Side-chain changes at the interface of a nanobody and a thermonuclease family protein

The starting design was a nanobody modelled against a thermonuclease family protein from Rhizobiaceae, with its framework, CDR1 and CDR2 around one helical segment and its CDR3 reaching a second helix and a strand. Structures and effects on binding all came from computation rather than experiment. Residues are numbered sequentially along each chain, not by an antibody scheme.

Target sequence: MPLISLLAGLLAASTFVSPAPALQGLEIASAFETQSFTVIDGDTIRLDDGTRVRLNGFNAPESHKPQCDREAILGNRAKERLEELSATGRTQVMQVPCACKPGTEGTDKCNYGRSCGILTLNGRDAGKILISEGLAVPFICGKDRCPRTPRPWCN

Starting design: EVQLVESGGGLVKPGGSLRLSCAASGFTISGKILAWFRQAPGKEREFVSAIDRNDSTYYVDSVKGRFTISRDNAKNSLYLQMNSLRAEDTAVYYCAAKIFDRALRKIKVYWGQGTLVTVSS

Folding the sequences together gives this model.
């Protein structure tokens, strides 16, 4: 066969594997099944039942009680960015165990009484998006305790 | 207050055309995710078409090539052009928007009340 073969076209179609056309429509359609929630700041949300959820894996600049003007500016940007991201696709909140001393979860001795969770946008961790945009820093805890909270915005 | 109001539904013969409109108020549609859904009698509401913040468009397979979603930011309106209509397109059509509602400070989905499309000989 002297020229572009059906196999070359099939290989392009195979690498471009047409997901069933409903897969793309199903993904965007699921954005309209998302429960409502309030963004409190760049790493904390509140669910409709009043539950406050600390988003694990990152720390955002404080928007409520910042230590300096730069932290205040970045904290407001991180909050607004999380609001925007949450409006652009399917969002899921998965509650996860907090990194607290055993037996303290659900009390004020664990995370100031907040739940812990992960927020995803179309399967991507929202914290990783904020980190990549310079609006948060990694914050990785052990099984039952955390290191000192990183706040590098006022140095 | 956020509202979505559909119009343009009606009775049409097979092979005919209709244009649905969805007028939005209380927010701007620019940069928002907007969609059309439909619900036939006795069935679950199903996805028809969407337009994302970048104006990429999506269609359920059964309407692809026949329906066209679009938005007009100046009129703050979403449209669905429906061509080559078939009996199975008979349904109530709903407009939907996902937004950050600033008054409630919540991420929320809003729905219109629907407009009836009947395709019948």
């Amino acid at each position: 066969m002297p020229l572009i073969s059906l196999l070359a076209g099939l290989l392009a179609a195979s690498t471009f594997v047409s997901p069933a056309p409903a897969l793309q429509g199903l993904e965007i359609a699921s954005a309209f099944e998302t429960q409502s929630f309030t963004v409190i700041d760049g790493d904390t949300i509140r669910l409709d039942d009043g539950t406050r959820v600390r988003l694990n894996g990152f720390n955002a600049p404080e928007s409520h009680k910042p230590q300096c003007d730069r932290e205040a500016i970045l904290g407001n940007r991180a909050k607004e960015r999380l609001e925007e991201l949450s409006a652009t696709g399917r969002t899921q909140v998965m509650q996860v165990p907090c990194a607290c001393k055993p037996g303290t979860e659900g009390t004020d001795k664990c995370n100031y009484g907040r739940s812990c969770g992960i927020l995803t946008l179309n399967g991507r961790d929202a914290g990783k998006i904020l980190i990549s945009e310079g609006l948060a820093v990694p914050f990785i805890c052990g099984k039952d305790r955390c290191p000192r909270t990183p706040r590098p915005w006022c140095n | 207050e956020v509202q979505l109001v559909e119009s343009g539904g009606g009775l049409v013969k097979p092979g005919g055309s209709l244009r649905l409109s969805c007028a939005a108020s209380g927010f701007t549609i620019s940069g928002k995710i907007l969609a059309w859904f439909r619900q036939a009698p006795g069935k679950e509401r199903e996805f028809v078409s969407a337009i994302d913040r970048n104006d990429s468009t999506y269609y359920v397979d059964s309407v692809k090539g026949r329906f066209t979603i679009s938005r007009d930011n100046a009129k703050n309106s979403l449209y669905l052009q429906m061509n080559s209509l078939r009996a199975e397109d008979t349904a109530v059509y709903y407009c939907a928007a996902k937004i950050f509602d600033r008054a409630l400070r919540k991420i929320k989905v809003y729905w219109g009340q629907g407009t009836l499309v009947t395709v019948s000989s």

Binder Ile33, Ala35, Phe37, Ala96 and Val109 surrounded target Phe32, while binder Phe47, Ala50 and Tyr58 covered target Ile28. In CDR3, Lys98 hydrogen-bonded to the target backbone, Ile107 paired its backbone with that of target Phe37, and Arg105 and Lys106 formed salt bridges to target Glu83 and Asp48, respectively.

The first candidate was Leu34Phe/Lys98Arg. Leu34 had grazed target Phe32, and Lys98 had bonded to the backbone of target Ala31, Ser86 and Gly89. Grafting the pair onto the starting design loosened its predicted grip. No reliable pose emerged, but arginine's broad tip may have fitted poorly among backbone groups suited to lysine's compact amine.

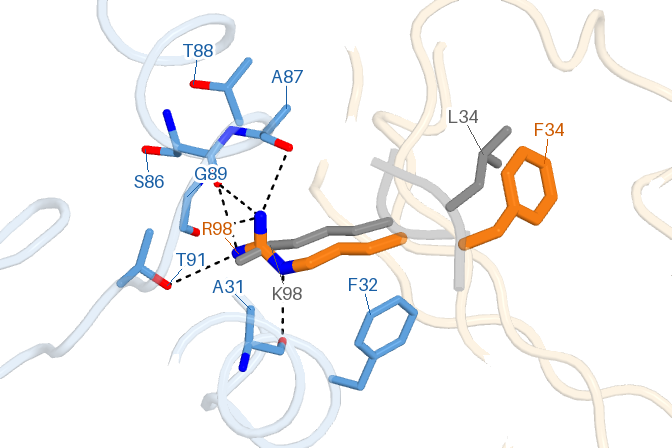
Leu34Phe/Lys98Arg near target Ala31, Phe32 and Gly89, with old side chains gray, new ones orange and target residues blue. Only one of the repeated predictions is pictured each time, with dashes for its possible hydrogen bonds; some don't hold up in repeat predictions, and the text doesn't count them.

Ala35Leu/Lys98Gln, which enlarged a residue lying against target Phe32 and neutralized the same lysine, worsened computed binding. The binder could not be placed with confidence, leaving both crowding and weaker hydrogen bonds as possible causes.

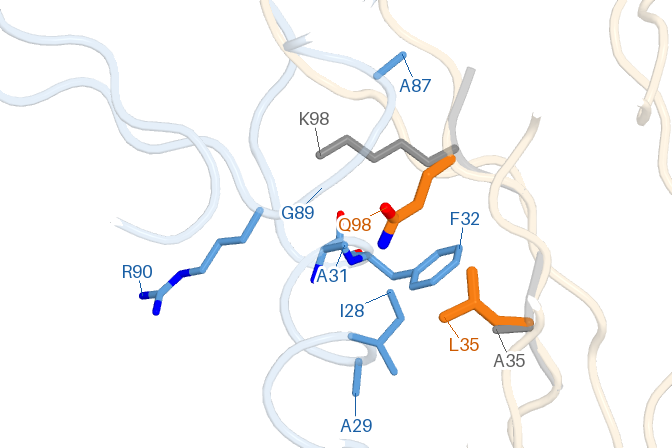
Ala35Leu/Lys98Gln, laid onto the earlier pose, near target Ala31, Phe32 and Gly89.

Ile33Leu/Arg53Lys altered an isoleucine touching target Ile28, Phe32 and Thr88 and an arginine salt-bridged to target Glu84. Afterwards the binder was predicted to hold more tightly, and both changes were kept. Leu33 met target Phe32, Thr88 and Gly89, while Lys53 rested on target Thr88 without the bridge. A better fit to this loop may have outweighed the lost charge pair.

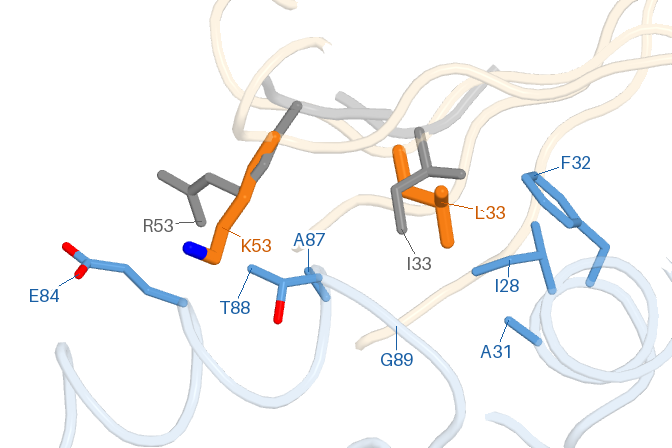
Ile33Leu/Arg53Lys beside target Phe32, Glu84, Thr88 and Gly89.

Phe100Leu/Lys106Pro replaced the ring against target Glu83 and the lysine paired with target Asp48. Adding it to the best design so far left the modelled grip about unchanged, and it was not kept. Leu100 still met target Glu83, but Pro106 only brushed the strand. Gains and losses elsewhere may have balanced out.

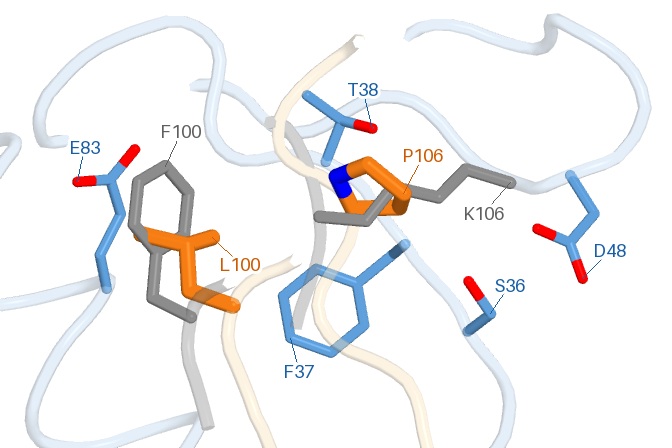
Phe100Leu/Lys106Pro near target Ser36, Asp48 and Glu83.

Next came Tyr58Lys/Arg105His, affecting the tyrosine on target Ile28 and an arginine near the like-charged target Lys79. Predicted binding hardly moved, and the pair was set aside. Lys58 retained the Ile28 contact and His105 made a backbone hydrogen bond to target Thr38, suggesting some tolerance at both positions.

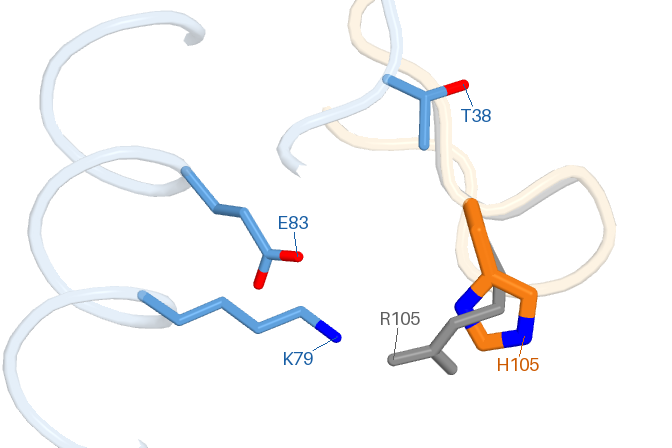
Arg105His near target Thr38, Lys79 and Glu83.

Phe100 lay on target Glu83, and Ile107 against target Phe37, Glu83 and Ser86. After Phe100Lys/Ile107Leu, the binder was expected to hold far more loosely. There was no dependable pose, although losing the β-branched isoleucine, which favors an extended backbone, could have disturbed strand pairing.

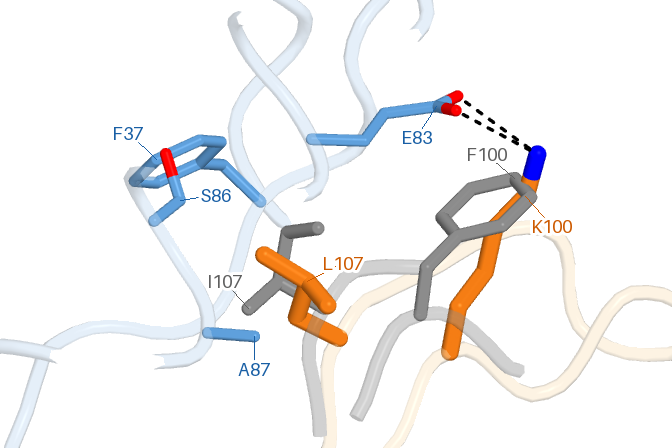
Phe100Lys/Ile107Leu beside target Phe37, Glu83 and Ser86.

Ile99Leu/Lys106Glu changed a residue grazing target Ala87 and reversed the charge paired with target Asp48. Grafting it on improved the predicted grip, and both changes were carried forward. Leu99 still only grazed Ala87, and Glu106 lightly touched target Ser36, Phe37 and Thr38. These contacts did not explain the gain, but the salt bridge appeared dispensable.

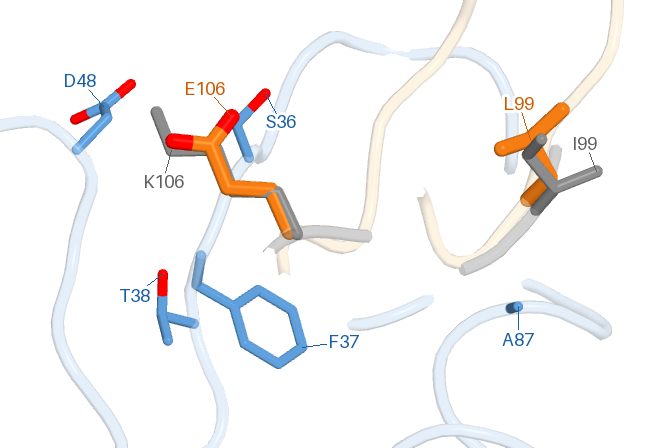
Ile99Leu/Lys106Glu near target Ser36, Asp48 and Ala87.

Tyr59Phe/Ile107Trp, involving a tyrosine skimming target Pro21 and the isoleucine on target Phe37 and Ser86, greatly worsened computed binding. The pose was uncertain; the indole may have been too bulky for the space between strand and helix.

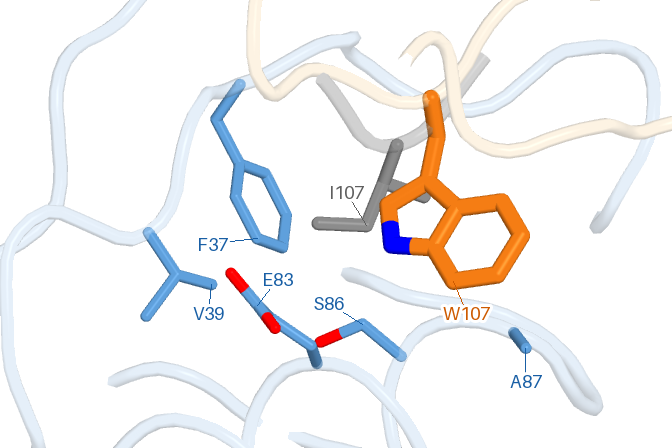
Ile107Trp among target Phe37, Val39, Glu83 and Ser86.

Lys53 touched target Thr88, and Glu106 brushed the target strand. After Lys53Arg/Glu106Lys restored the starting residues, the modelled hold was looser than that of the best design so far. Arg53 kept the Thr88 contact and Lys106 regained its bridge to target Asp48, so the contacts offered no clear cause.

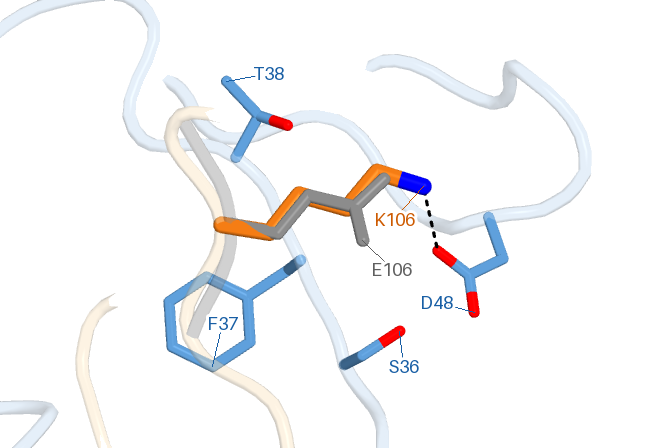
Glu106Lys near target Ser36, Thr38 and Asp48.

Tyr58Arg/Leu99Gln/Glu106Asp replaced the ring on target Ile28 and two residues in marginal contact with target Ala87 and the strand. Introducing all three sharply loosened the predicted grip. Without a trustworthy pose, reduced hydrophobic cover was only a possible reason.

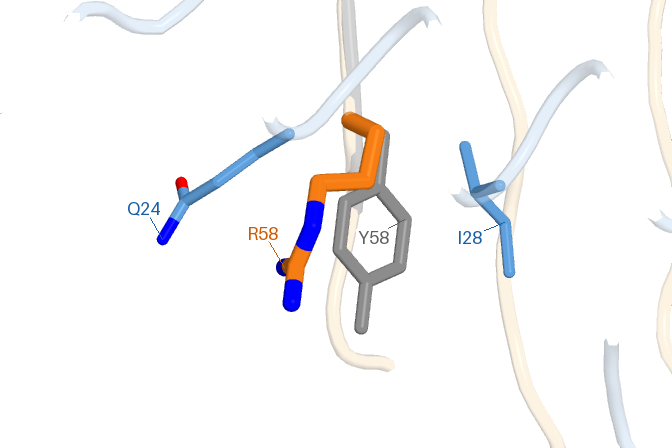
Tyr58Arg, laid onto the earlier pose, beside target Gln24 and Ile28.

Arg105Asn/Ile107Ala, which shortened a residue backbone-bonded to target Thr38 and the one paired with target Phe37, worsened predicted binding. Asn105 made a backbone bond with target Val39, and binder Arg102 gained a bridge to target Glu83. Ala107 touched target Ala87 but lost the Phe37 pairing, again suggesting that isoleucine helped seat the loop.

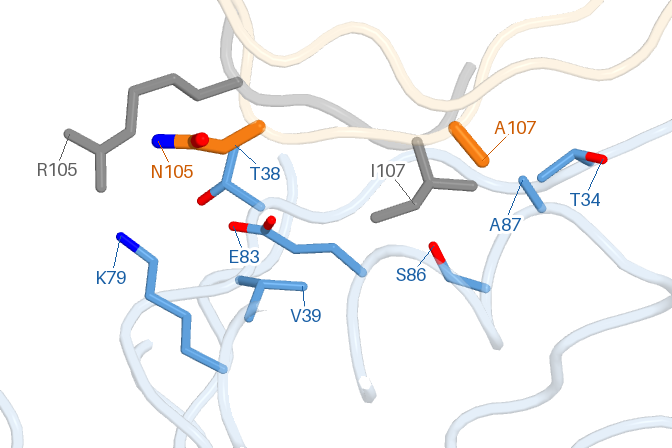
Arg105Asn/Ile107Ala near target Thr38, Val39, Glu83 and Ala87.

In Ile29Val/Phe100Leu/Ala103Glu, only Phe100 had a steady partner, target Glu83. With these changes the binder was predicted to hold more tightly, and all were retained. Leu100 kept that contact, Val29 and Glu103 made no lasting ones, and binder Glu106 settled against target Ser36. Since Leu100 had also appeared in a neutral candidate, the gain may have reflected a joint effect on loop shape.

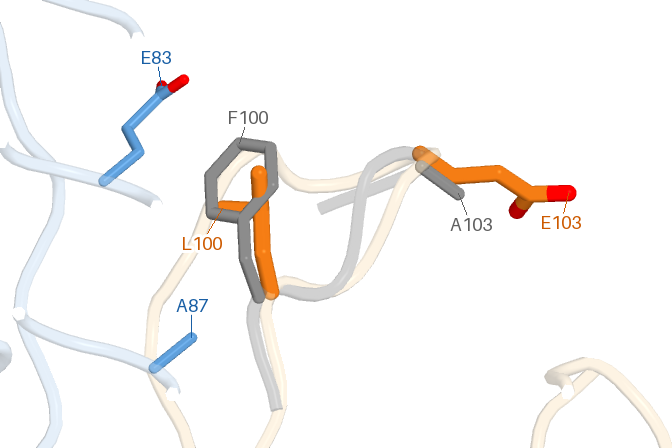
Phe100Leu/Ala103Glu with target Glu83 and Ala87.

Asp101 had no steady target contact, and Leu104 merely skimmed target Thr38. Grafting Asp101His/Leu104Thr onto the best design so far improved its computed grip, and the pair was kept. Both positions stayed peripheral, but binder Glu106 now hydrogen-bonded to target Ser36 and binder Lys108 leaned on it, while binder Ile107 left target Glu83. The benefit was probably indirect, through repositioning of CDR3.

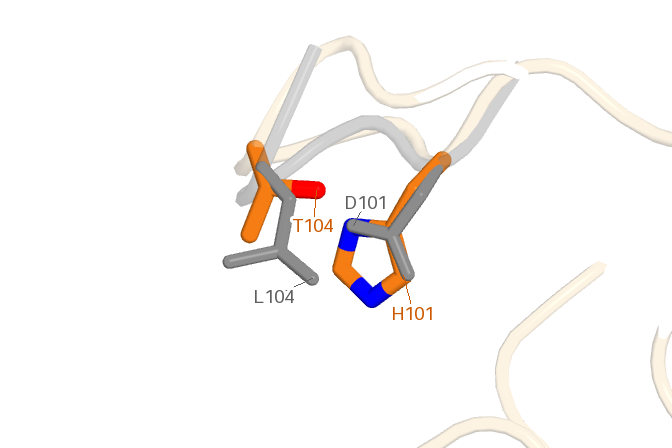
Asp101His/Leu104Thr, with no target residue near enough to be drawn.

Arg102Pro/Glu106Lys, which replaced an arginine with no steady partner and the glutamate bonded to target Ser36, left predicted binding much as it was and was not adopted. Pro102 made no lasting contact. Lys106 touched target Ser36 and bridged to target Asp48, perhaps offsetting the lost hydrogen bond.

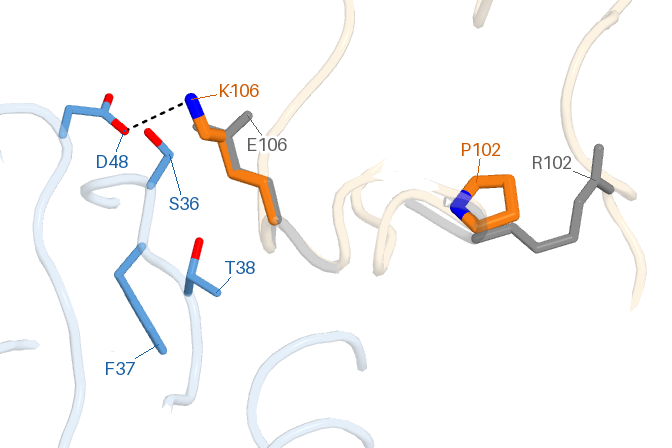
Arg102Pro/Glu106Lys with target Ser36 and Asp48.

Asn54 lacked a steady contact, while Leu99 and Thr104 grazed target Ala87 and Thr38, respectively. After Asn54Tyr/Leu99Val/Thr104Leu, the binder was expected to hold more loosely. Tyr54 and Val99 made no lasting contacts, and Leu104 remained marginal. Binder Lys98 lost its bond to target Ala31, possibly displaced by the change next door.

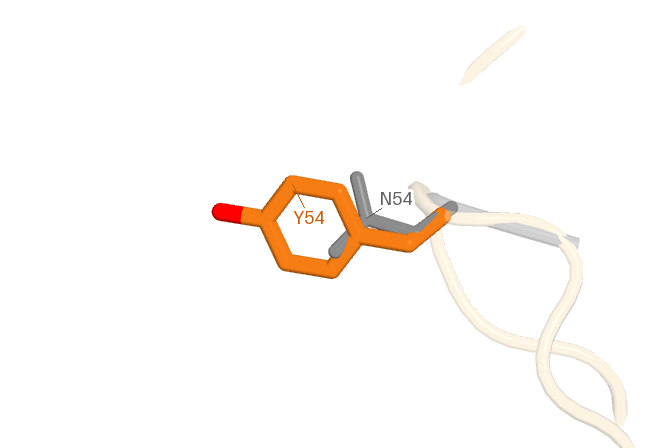
Asn54Tyr, with no target residue near enough to be drawn.

Leu33Ile/Glu106Lys reverted the leucine touching target Ile28, Phe32, Thr88 and Gly89 and the glutamate bonded to target Ser36. Adding it loosened the modelled grip. Ile33 did not reach target Gly89, Lys106 traded its hydrogen bond for the bridge to target Asp48, and binder Lys98 switched from target Ala31 to Ser86. As Glu106Lys had been tolerated alongside Arg102Pro, position 33 was the likelier cause, though it was not isolated.

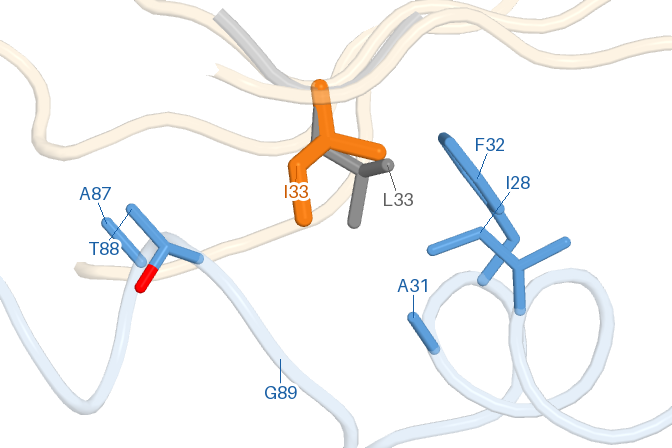
Leu33Ile among target Ile28, Phe32, Thr88 and Gly89.

Lys53Trp/Leu100Phe, which put aromatic rings at positions touching target Thr88 and Glu83, made predicted binding far worse. Both contacts survived, but binder Tyr58 and Glu106 lost their packing against target Gln24 and Ser36, and binder Arg105 approached target Lys79. The added bulk may have shifted the whole nanobody.

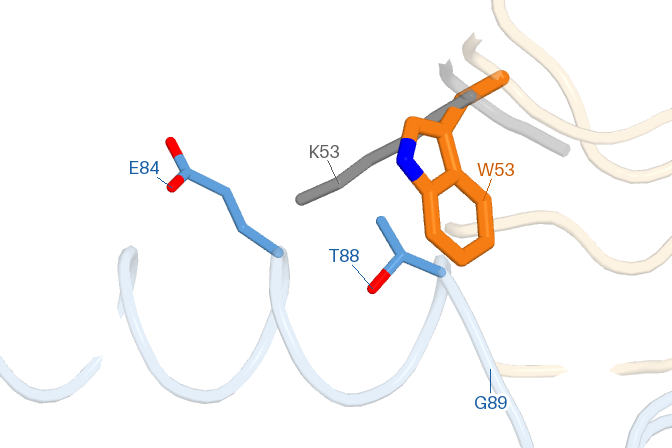
Lys53Trp beside target Glu84, Thr88 and Gly89.

The best design overall carried Ile29Val/Ile33Leu/Arg53Lys/Ile99Leu/Phe100Leu/Asp101His/Ala103Glu/Leu104Thr/Lys106Glu. Its interface was confidently modelled, and it was predicted to bind far better than the start.

Final design: EVQLVESGGGLVKPGGSLRLSCAASGFTVSGKLLAWFRQAPGKEREFVSAIDKNDSTYYVDSVKGRFTISRDNAKNSLYLQMNSLRAEDTAVYYCAAKLLHRETREIKVYWGQGTLVTVSS

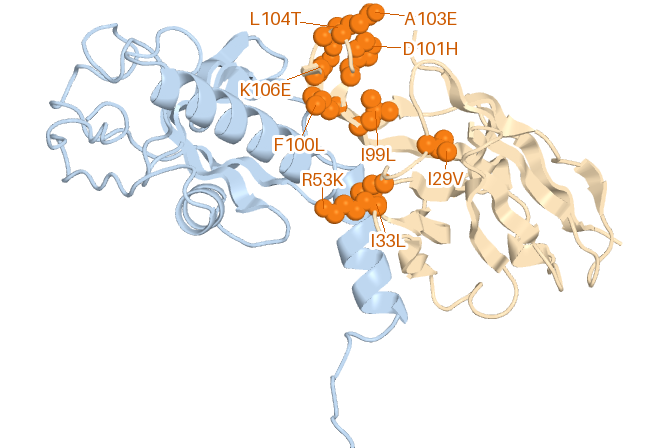
The final complex, with the target pale blue, the binder pale orange and the changed side chains as orange spheres.

The predictions favored a hydrophobic surface around target Ile28 and Phe32, built from binder Leu33, Phe37, Phe47, Tyr58 and Val109, with small alanines at 35, 50 and 96. In CDR3 they favored lysine at 98 to bond with the target backbone and isoleucine at 107 to pair with target Phe37. Every candidate replacing either fared worse, although changes always came in groups, so individual preferences remained inferences. At the binder's rim, the predictions favored Lys53 on target Thr88, Leu100 on target Glu83 and, less firmly, Glu106 on target Ser36. They argued against bulky residues at binder positions 35, 53 and 107, and gave no reason to preserve salt bridges to target Asp48 or Glu84 for their own sake.